User: A phenylalanine on the last helix of my target, an ArsR family transcriptional regulator from Faecalicoccus, meets two helices of my minibinder. How do substitutions around this site fare?

Target: MSKVDNSLQEACKKRIEDLRKDFLSLRTVFLALGDETRQLILLTLLEQEPKELRVNELAQHTYLSRPDVSHHLQILKNAGLLELRKEGTKNYYSIKKETMIFYQMKEMFSKIECTIRDKQNQDQ

Starting binder: PPTEEQRERYRRFLRDMAEDYAERFGPNSAMARLAREVAELEDITLRNVRFVVILALFLLADDDSESARDFKRRVKARLRRLEEADR

Predicted starting complex, target first:
Amino acid sequence: MSKVDNSLQEACKKRIEDLRKDFLSLRTVFLALGDETRQLILLTLLEQEPKELRVNELAQHTYLSRPDVSHHLQILKNAGLLELRKEGTKNYYSIKKETMIFYQMKEMFSKIECTIRDKQNQDQ
Amino acid sequence: PPTEEQRERYRRFLRDMAEDYAERFGPNSAMARLAREVAELEDITLRNVRFVVILALFLLADDDSESARDFKRRVKARLRRLEEADR
Repeated sequence: MSKVDNSLQEACKKRIEDLRKDFLSLRTVFLALGDETRQLILLTLLEQEPKELRVNELAQHTYLSRPDVSHHLQILKNAGLLELRKEGTKNYYSIKKETMIFYQMKEMFSKIECTIRDKQNQDQ
Repeated sequence: PPTEEQRERYRRFLRDMAEDYAERFGPNSAMARLAREVAELEDITLRNVRFVVILALFLLADDDSESARDFKRRVKARLRRLEEADR
């Protein structure tokens, strides 16, 4: 093993540990995204953008009960993925954009991309 | 559990999505690589497809380029059709 290989091995270890930390910090988000009901809710919101939706509209689009939709909206909001805007008695939900979560996801994927590129250059 | 016909539709969706993503955003894209890896799962499910699509849409959430807007519009439409075919 050359000294270049050892140096690359140490850089890979650091990048893997950084990726592990990124994944753990995003764990709540990934768990939220794994549920079928929450996926349907998120996809409905993403499809209807820029329109913000109320619980009854989400229930109509997803063919889910209002209590199920409301329960999962709370989980998604607590995970930092949704915004709630109130107008009187009406509650409007939308995807929360420009958040630390999206920056963290982009940063994690950028690290993965750098790792893939470095391995391809090493193997060529 | 999905039938083999459904699984092949899911794989085709993700392979086509990965090719489209790589063409627009780079051949070494981690997102395109993820889509290809998920497409090769033996027990692939619609939930896996949705997870990959949602991630791609989140990664492109603040990209307002024509290419990104077109990708987001197309992948949402294609996913809706895939889900309708399962019914």

Reply: The structures are computer models, so every effect on binding is a prediction. Each variant is compared with the reference, the best design so far.

User: What about lysine in place of Arg33 in binder helix 2, with valine in place of Ile54 in helix 3?

Reply: That brings a large predicted loss. Lysine keeps arginine's contact with target Ile116, but the shorter valine no longer reaches target Gln39, and binder Phe58 loses three target leucines. Looser packing may be responsible, though neither substitution is isolated.

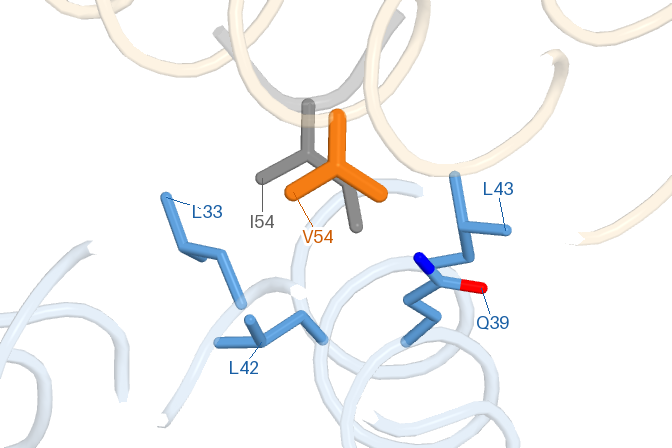
Valine in place of Ile54 is shown with Leu33, Gln39, Leu42 and Leu43, the old side chain gray, the new orange and target residues blue. In every panel, a dashed line is a polar contact in that particular model; the text follows the consensus of the predictions, so the two can differ.

User: Isoleucine in place of Leu34, in helix 2?

Reply: Predicted binding is essentially unchanged. Both side chains rest against target Phe109, which seems to accept either greasy shape.

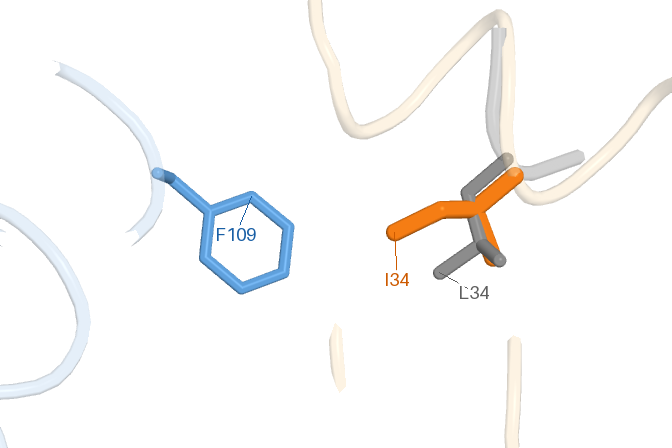
Isoleucine in place of Leu34, with target Phe109.

User: Tyrosine in place of Phe58 and isoleucine in place of Leu59, both in helix 3?

Reply: The pair gives a predicted loss, and the binder shifts. Phe58 sits among the target's Leu33, Leu42, Leu46, Leu81, Phe102 and Met105. Tyrosine keeps only Leu81 of these and hydrogen-bonds to the target backbone at Gly80 and Lys96. Isoleucine trades target Met105, Lys106 and Phe109 for Phe102. Either could drive the shift.

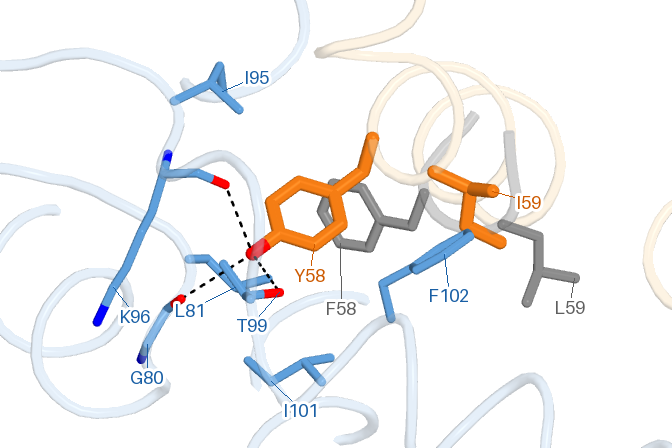
Tyrosine in place of Phe58 and isoleucine in place of Leu59, with target Gly80, Leu81, Lys96 and Phe102.

User: Histidine in place of Arg50 and threonine in place of Ile54, along the same helix?

Reply: The predicted loss is large, and the binder finds no reliable placement. In the reference, Arg50 forms a salt bridge with target Glu36, and Ile54 lies against target Leu42 and Leu43. Removing both a charge and nonpolar bulk plausibly undermines this patch.

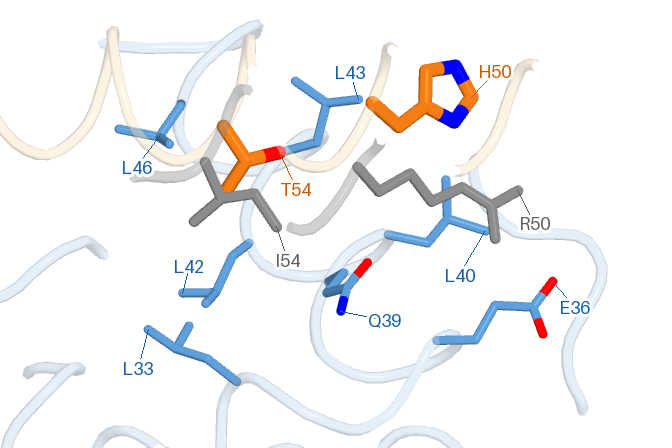
Histidine in place of Arg50 and threonine in place of Ile54, with target Glu36, Gln39, Leu42 and Leu43.

User: Tyrosine in place of Asn28, in the loop before helix 2?

Reply: This yields a predicted gain and becomes the reference. Asparagine only grazes the target, whereas the broad ring lies against its Ile116, Arg117 and Gln120, probably extending the buried surface.

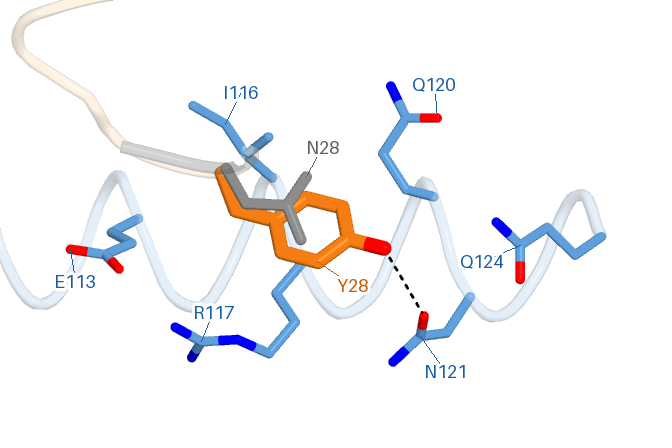
Tyrosine in place of Asn28, with target Ile116, Arg117 and Gln120.

User: Phenylalanine in place of Leu55, in helix 3?

Reply: A large loss is predicted. The side chain trades target Leu33 for Phe30, Met105 and Phe109. These look like suitable partners, so the contacts don't explain the loss, though the ring may be too bulky.

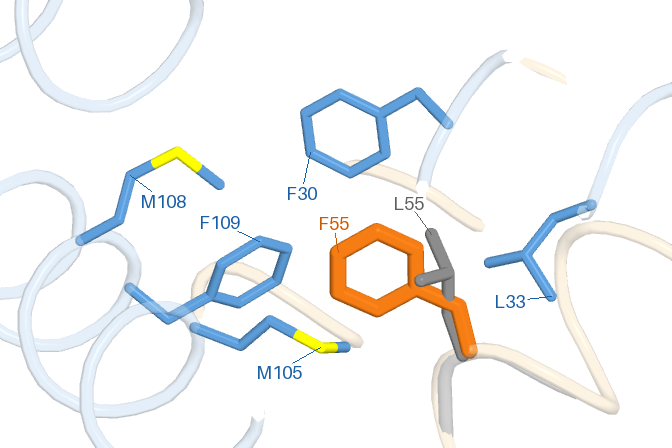
Phenylalanine in place of Leu55, with target Phe30, Leu33, Met105 and Phe109.

User: Isoleucine in place of Phe58?

Reply: The prediction holds steady. Unlike the well-enclosed ring, isoleucine merely brushes target Leu33, Leu81 and Phe102. The contacts don't explain that tolerance, although staying nonpolar may help.

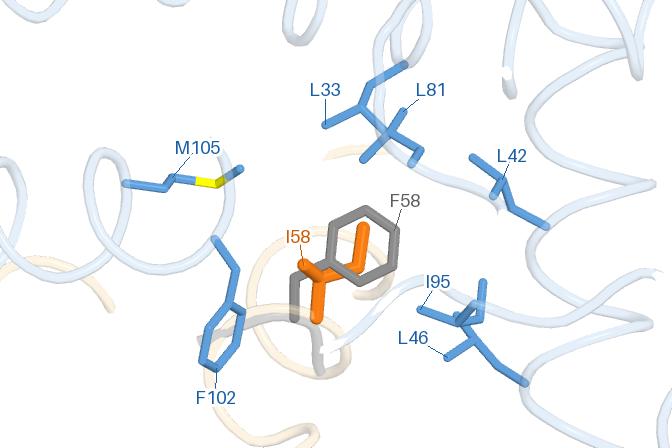
Isoleucine in place of Phe58, with target Leu33, Leu81 and Phe102.

User: In helix 4, arginine in place of Lys76 and glutamine in place of Leu79?

Reply: Together they produce a predicted loss. Arginine moves lysine's hydrogen bond from the backbone of target Leu46 to that of Leu43 and adds a salt bridge with target Glu47. Polar glutamine, however, largely gives up leucine's contact with Leu43.

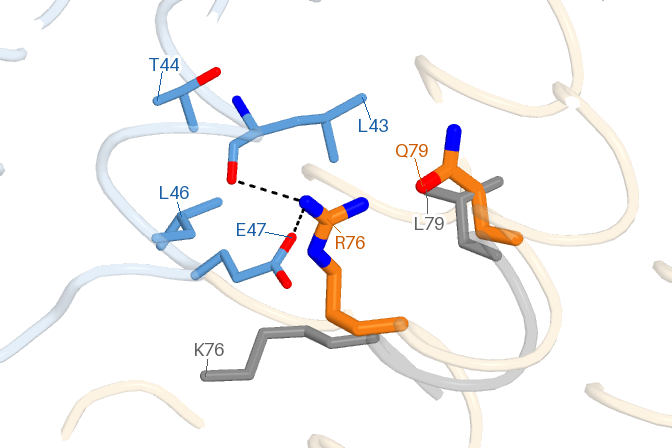
Arginine in place of Lys76 and glutamine in place of Leu79, with target Leu43, Leu46 and Glu47.

User: Phenylalanine in place of Leu59?

Reply: The models predict a loss. The ring keeps target Lys106 and Phe109 but loses Met105, while binder Phe58 loses target Leu46. Leucine's shape seems to fit better.

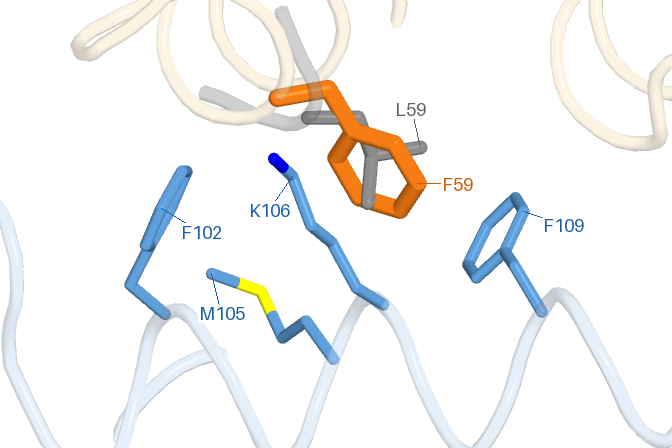
Phenylalanine in place of Leu59, with target Met105, Lys106 and Phe109.

User: And arginine in place of Lys76 alone?

Reply: Predicted binding stays level. Arginine makes the same hydrogen bond to the backbone of target Leu46 as lysine. That points to Gln79 as the likely cause of the earlier pair's loss.

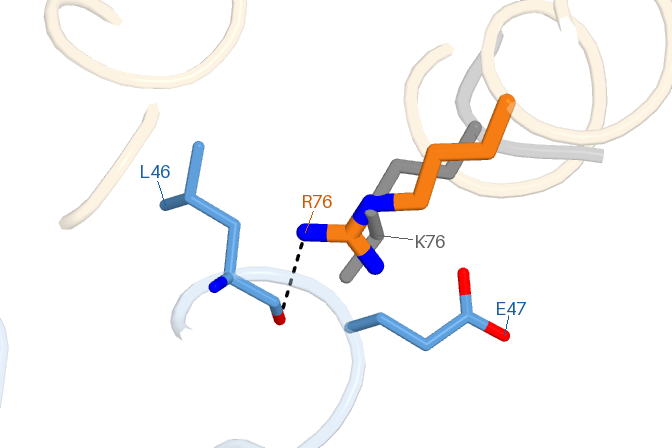
Arginine in place of Lys76, with target Leu46 and Glu47.

User: Glycine in place of Tyr28, with phenylalanine in place of Ala30 in helix 2?

Reply: The result is a large predicted loss. Glycine surrenders the ring's contacts with target Ile116, Arg117 and Gln120. Phenylalanine keeps alanine's partners, target Phe109 and Ile112, and adds Glu113. Losing tyrosine probably matters, but crowding at position 30 could too.

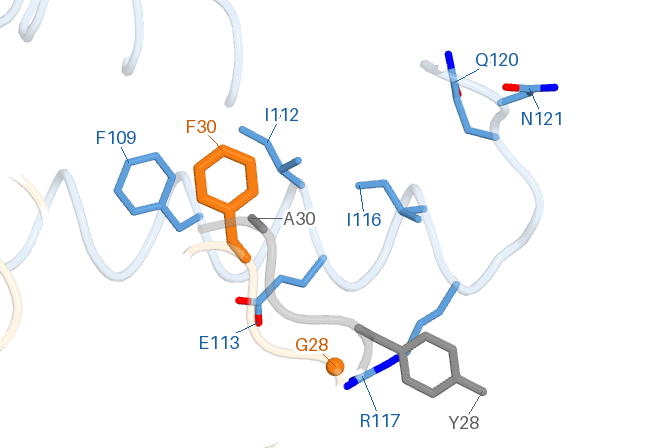
Glycine in place of Tyr28 and phenylalanine in place of Ala30, with target Phe109, Ile112, Ile116 and Arg117.

User: Phenylalanine in place of Arg47 in helix 3, and methionine in place of Glu83 in helix 4?

Reply: Neither gain nor loss is predicted. Position 47 keeps its backbone hydrogen bond to target Gln39, and the ring adds contact from target Gly34 to Glu36, without evident benefit. Position 83 only skims the target either way.

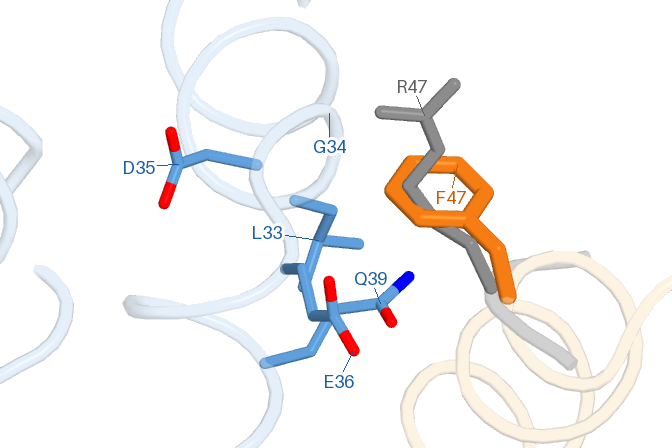
Phenylalanine in place of Arg47, with target Gly34, Asp35, Glu36 and Gln39.

User: Threonine in place of Arg47, and aspartate in place of Arg80 in helix 4?

Reply: This variant shows a predicted loss. Threonine preserves the backbone bond to target Gln39, but aspartate replaces a salt bridge to target Glu47 with two neighboring negative charges. Repulsion is a plausible cause, though it isn't isolated.

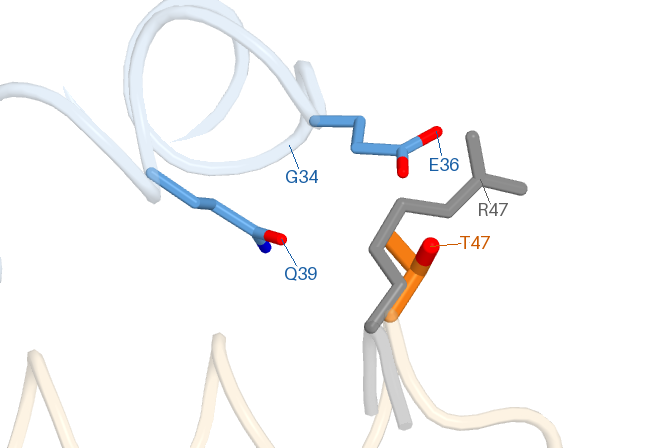
Threonine in place of Arg47, with target Gly34, Glu36 and Gln39.

User: Histidine in place of Asp62, in the loop after helix 3, and phenylalanine in place of Lys76?

Reply: There is a predicted gain, and both join Tyr28 in the reference. Histidine exchanges a salt bridge with target Lys106 for a hydrogen bond to the target's Lys97 backbone and contact with its Phe102 and Tyr103. Phenylalanine gives up lysine's hydrogen bond to cover target Leu43, Leu46 and Glu47. Either ring, or both, may help by burying nonpolar surface.

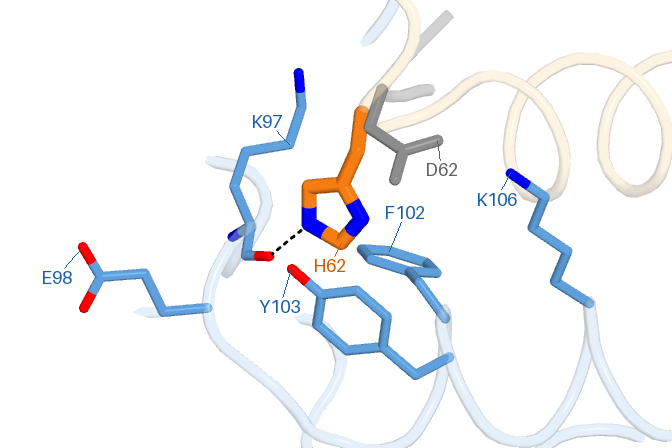
Histidine in place of Asp62, with target Lys97, Phe102, Tyr103 and Lys106.

User: Isoleucine in place of Leu34, with aspartate in place of Phe58?

Reply: Expect a large predicted loss. Isoleucine still meets target Phe109, while aspartate retains only faint contact with target Phe102 and Met105. Since Ile34 alone was neutral earlier, the likely cause is a charge in Phe58's greasy pocket.

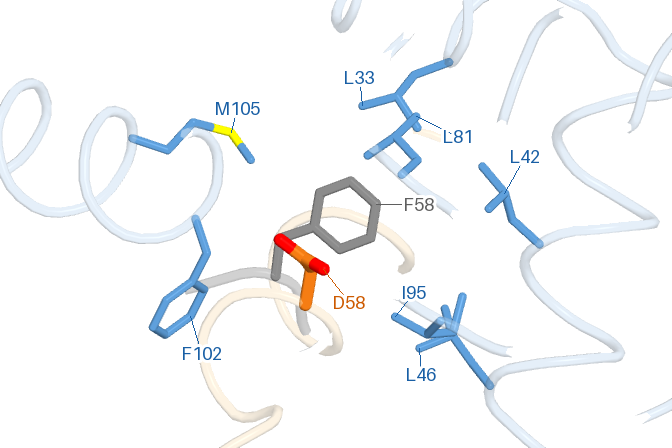
Aspartate in place of Phe58, with target Leu33, Leu42, Leu46, Phe102 and Met105.

User: Glutamate in place of Ala61 in the loop, and tyrosine in place of Lys72 in helix 4?

Reply: The prediction hardly moves. Glutamate swaps a backbone hydrogen bond to target Lys97 for a salt bridge, but approaches the like-charged target Glu49. Tyrosine hydrogen-bonds to Glu49 and the target's Leu46 backbone, where lysine had no lasting contact. Benefits and costs may cancel.

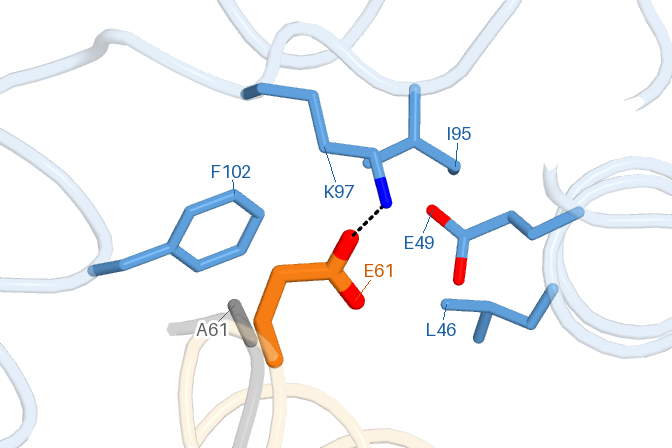
Glutamate in place of Ala61, with target Glu49, Lys97 and Phe102.

User: Tyrosine in place of Phe76?

Reply: The two are predicted to bind similarly. Tyrosine loses target Leu43 but hydrogen-bonds to the target backbone at Leu46 and Glu47, apparently an even trade.

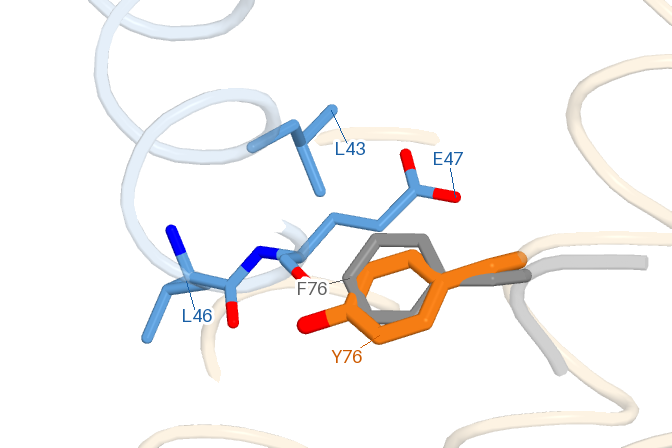
Tyrosine in place of Phe76, with target Leu43, Leu46 and Glu47.

User: Tryptophan in place of Phe76?

Reply: That comes out as a predicted loss. It meets the same target residues as phenylalanine, but binder Arg50, Ile54 and Ala61 each lose an interaction. The larger ring may nudge the binder out of position.

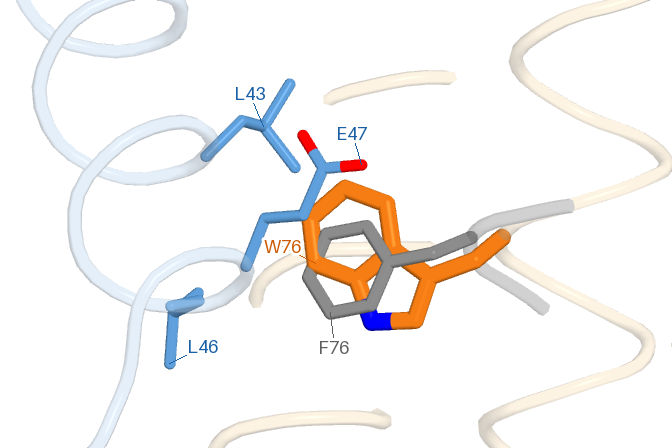
Tryptophan in place of Phe76, with target Leu43, Leu46 and Glu47.

User: Isoleucine in place of Leu55 and phenylalanine in place of Leu57, in helix 3?

Reply: No clear change is predicted. Isoleucine adds target Phe30 and Phe109 to Met105, and position 57 stays against target Leu46. Binder Met31 and Phe58 each lose a contact, perhaps offsetting the additions.

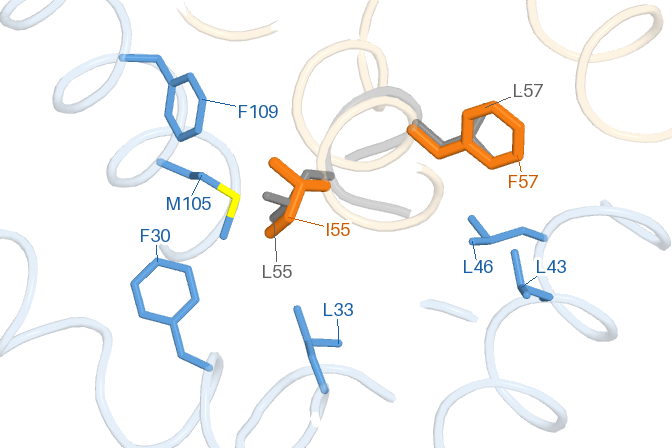
Isoleucine in place of Leu55 and phenylalanine in place of Leu57, with target Phe30, Leu46, Met105 and Phe109.

User: Which design is best overall?

Reply: The one carrying Tyr28, His62 and Phe76, with a large predicted gain over the start and a confidently modeled interface.

Final binder: PPTEEQRERYRRFLRDMAEDYAERFGPYSAMARLAREVAELEDITLRNVRFVVILALFLLAHDDSESARDFKRRVFARLRRLEEADR

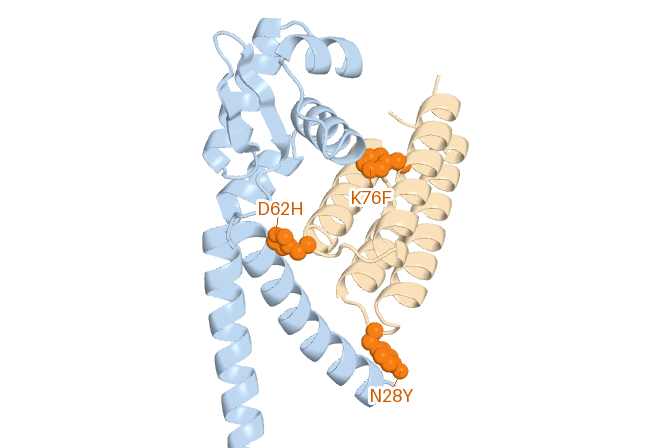
The final complex shows the target in pale blue, the binder in pale orange and the substituted side chains as orange spheres.

User: What does this target want from a binder?

Reply: The predictions favor a nonpolar core on helix 3: Ile54 against target Leu42 and Leu43, phenylalanine or isoleucine at 58, and leucine-sized side chains at 55 and 59 near target Met105. Binder Ala30 and Leu34 cover target Phe109, and Leu79 covers target Leu43. Around this core, they favor tyrosine at 28, histidine at 62 combined with phenylalanine or tyrosine at 76, and arginines at 50 and 80 facing target Glu36 and Glu47.

They argue against phenylalanine at 55 or 59 and tryptophan at 76. On the less certain evidence of paired substitutions, they also discourage aspartate at 58 or 80, tyrosine at 58, glutamine at 79 and smaller side chains at 54.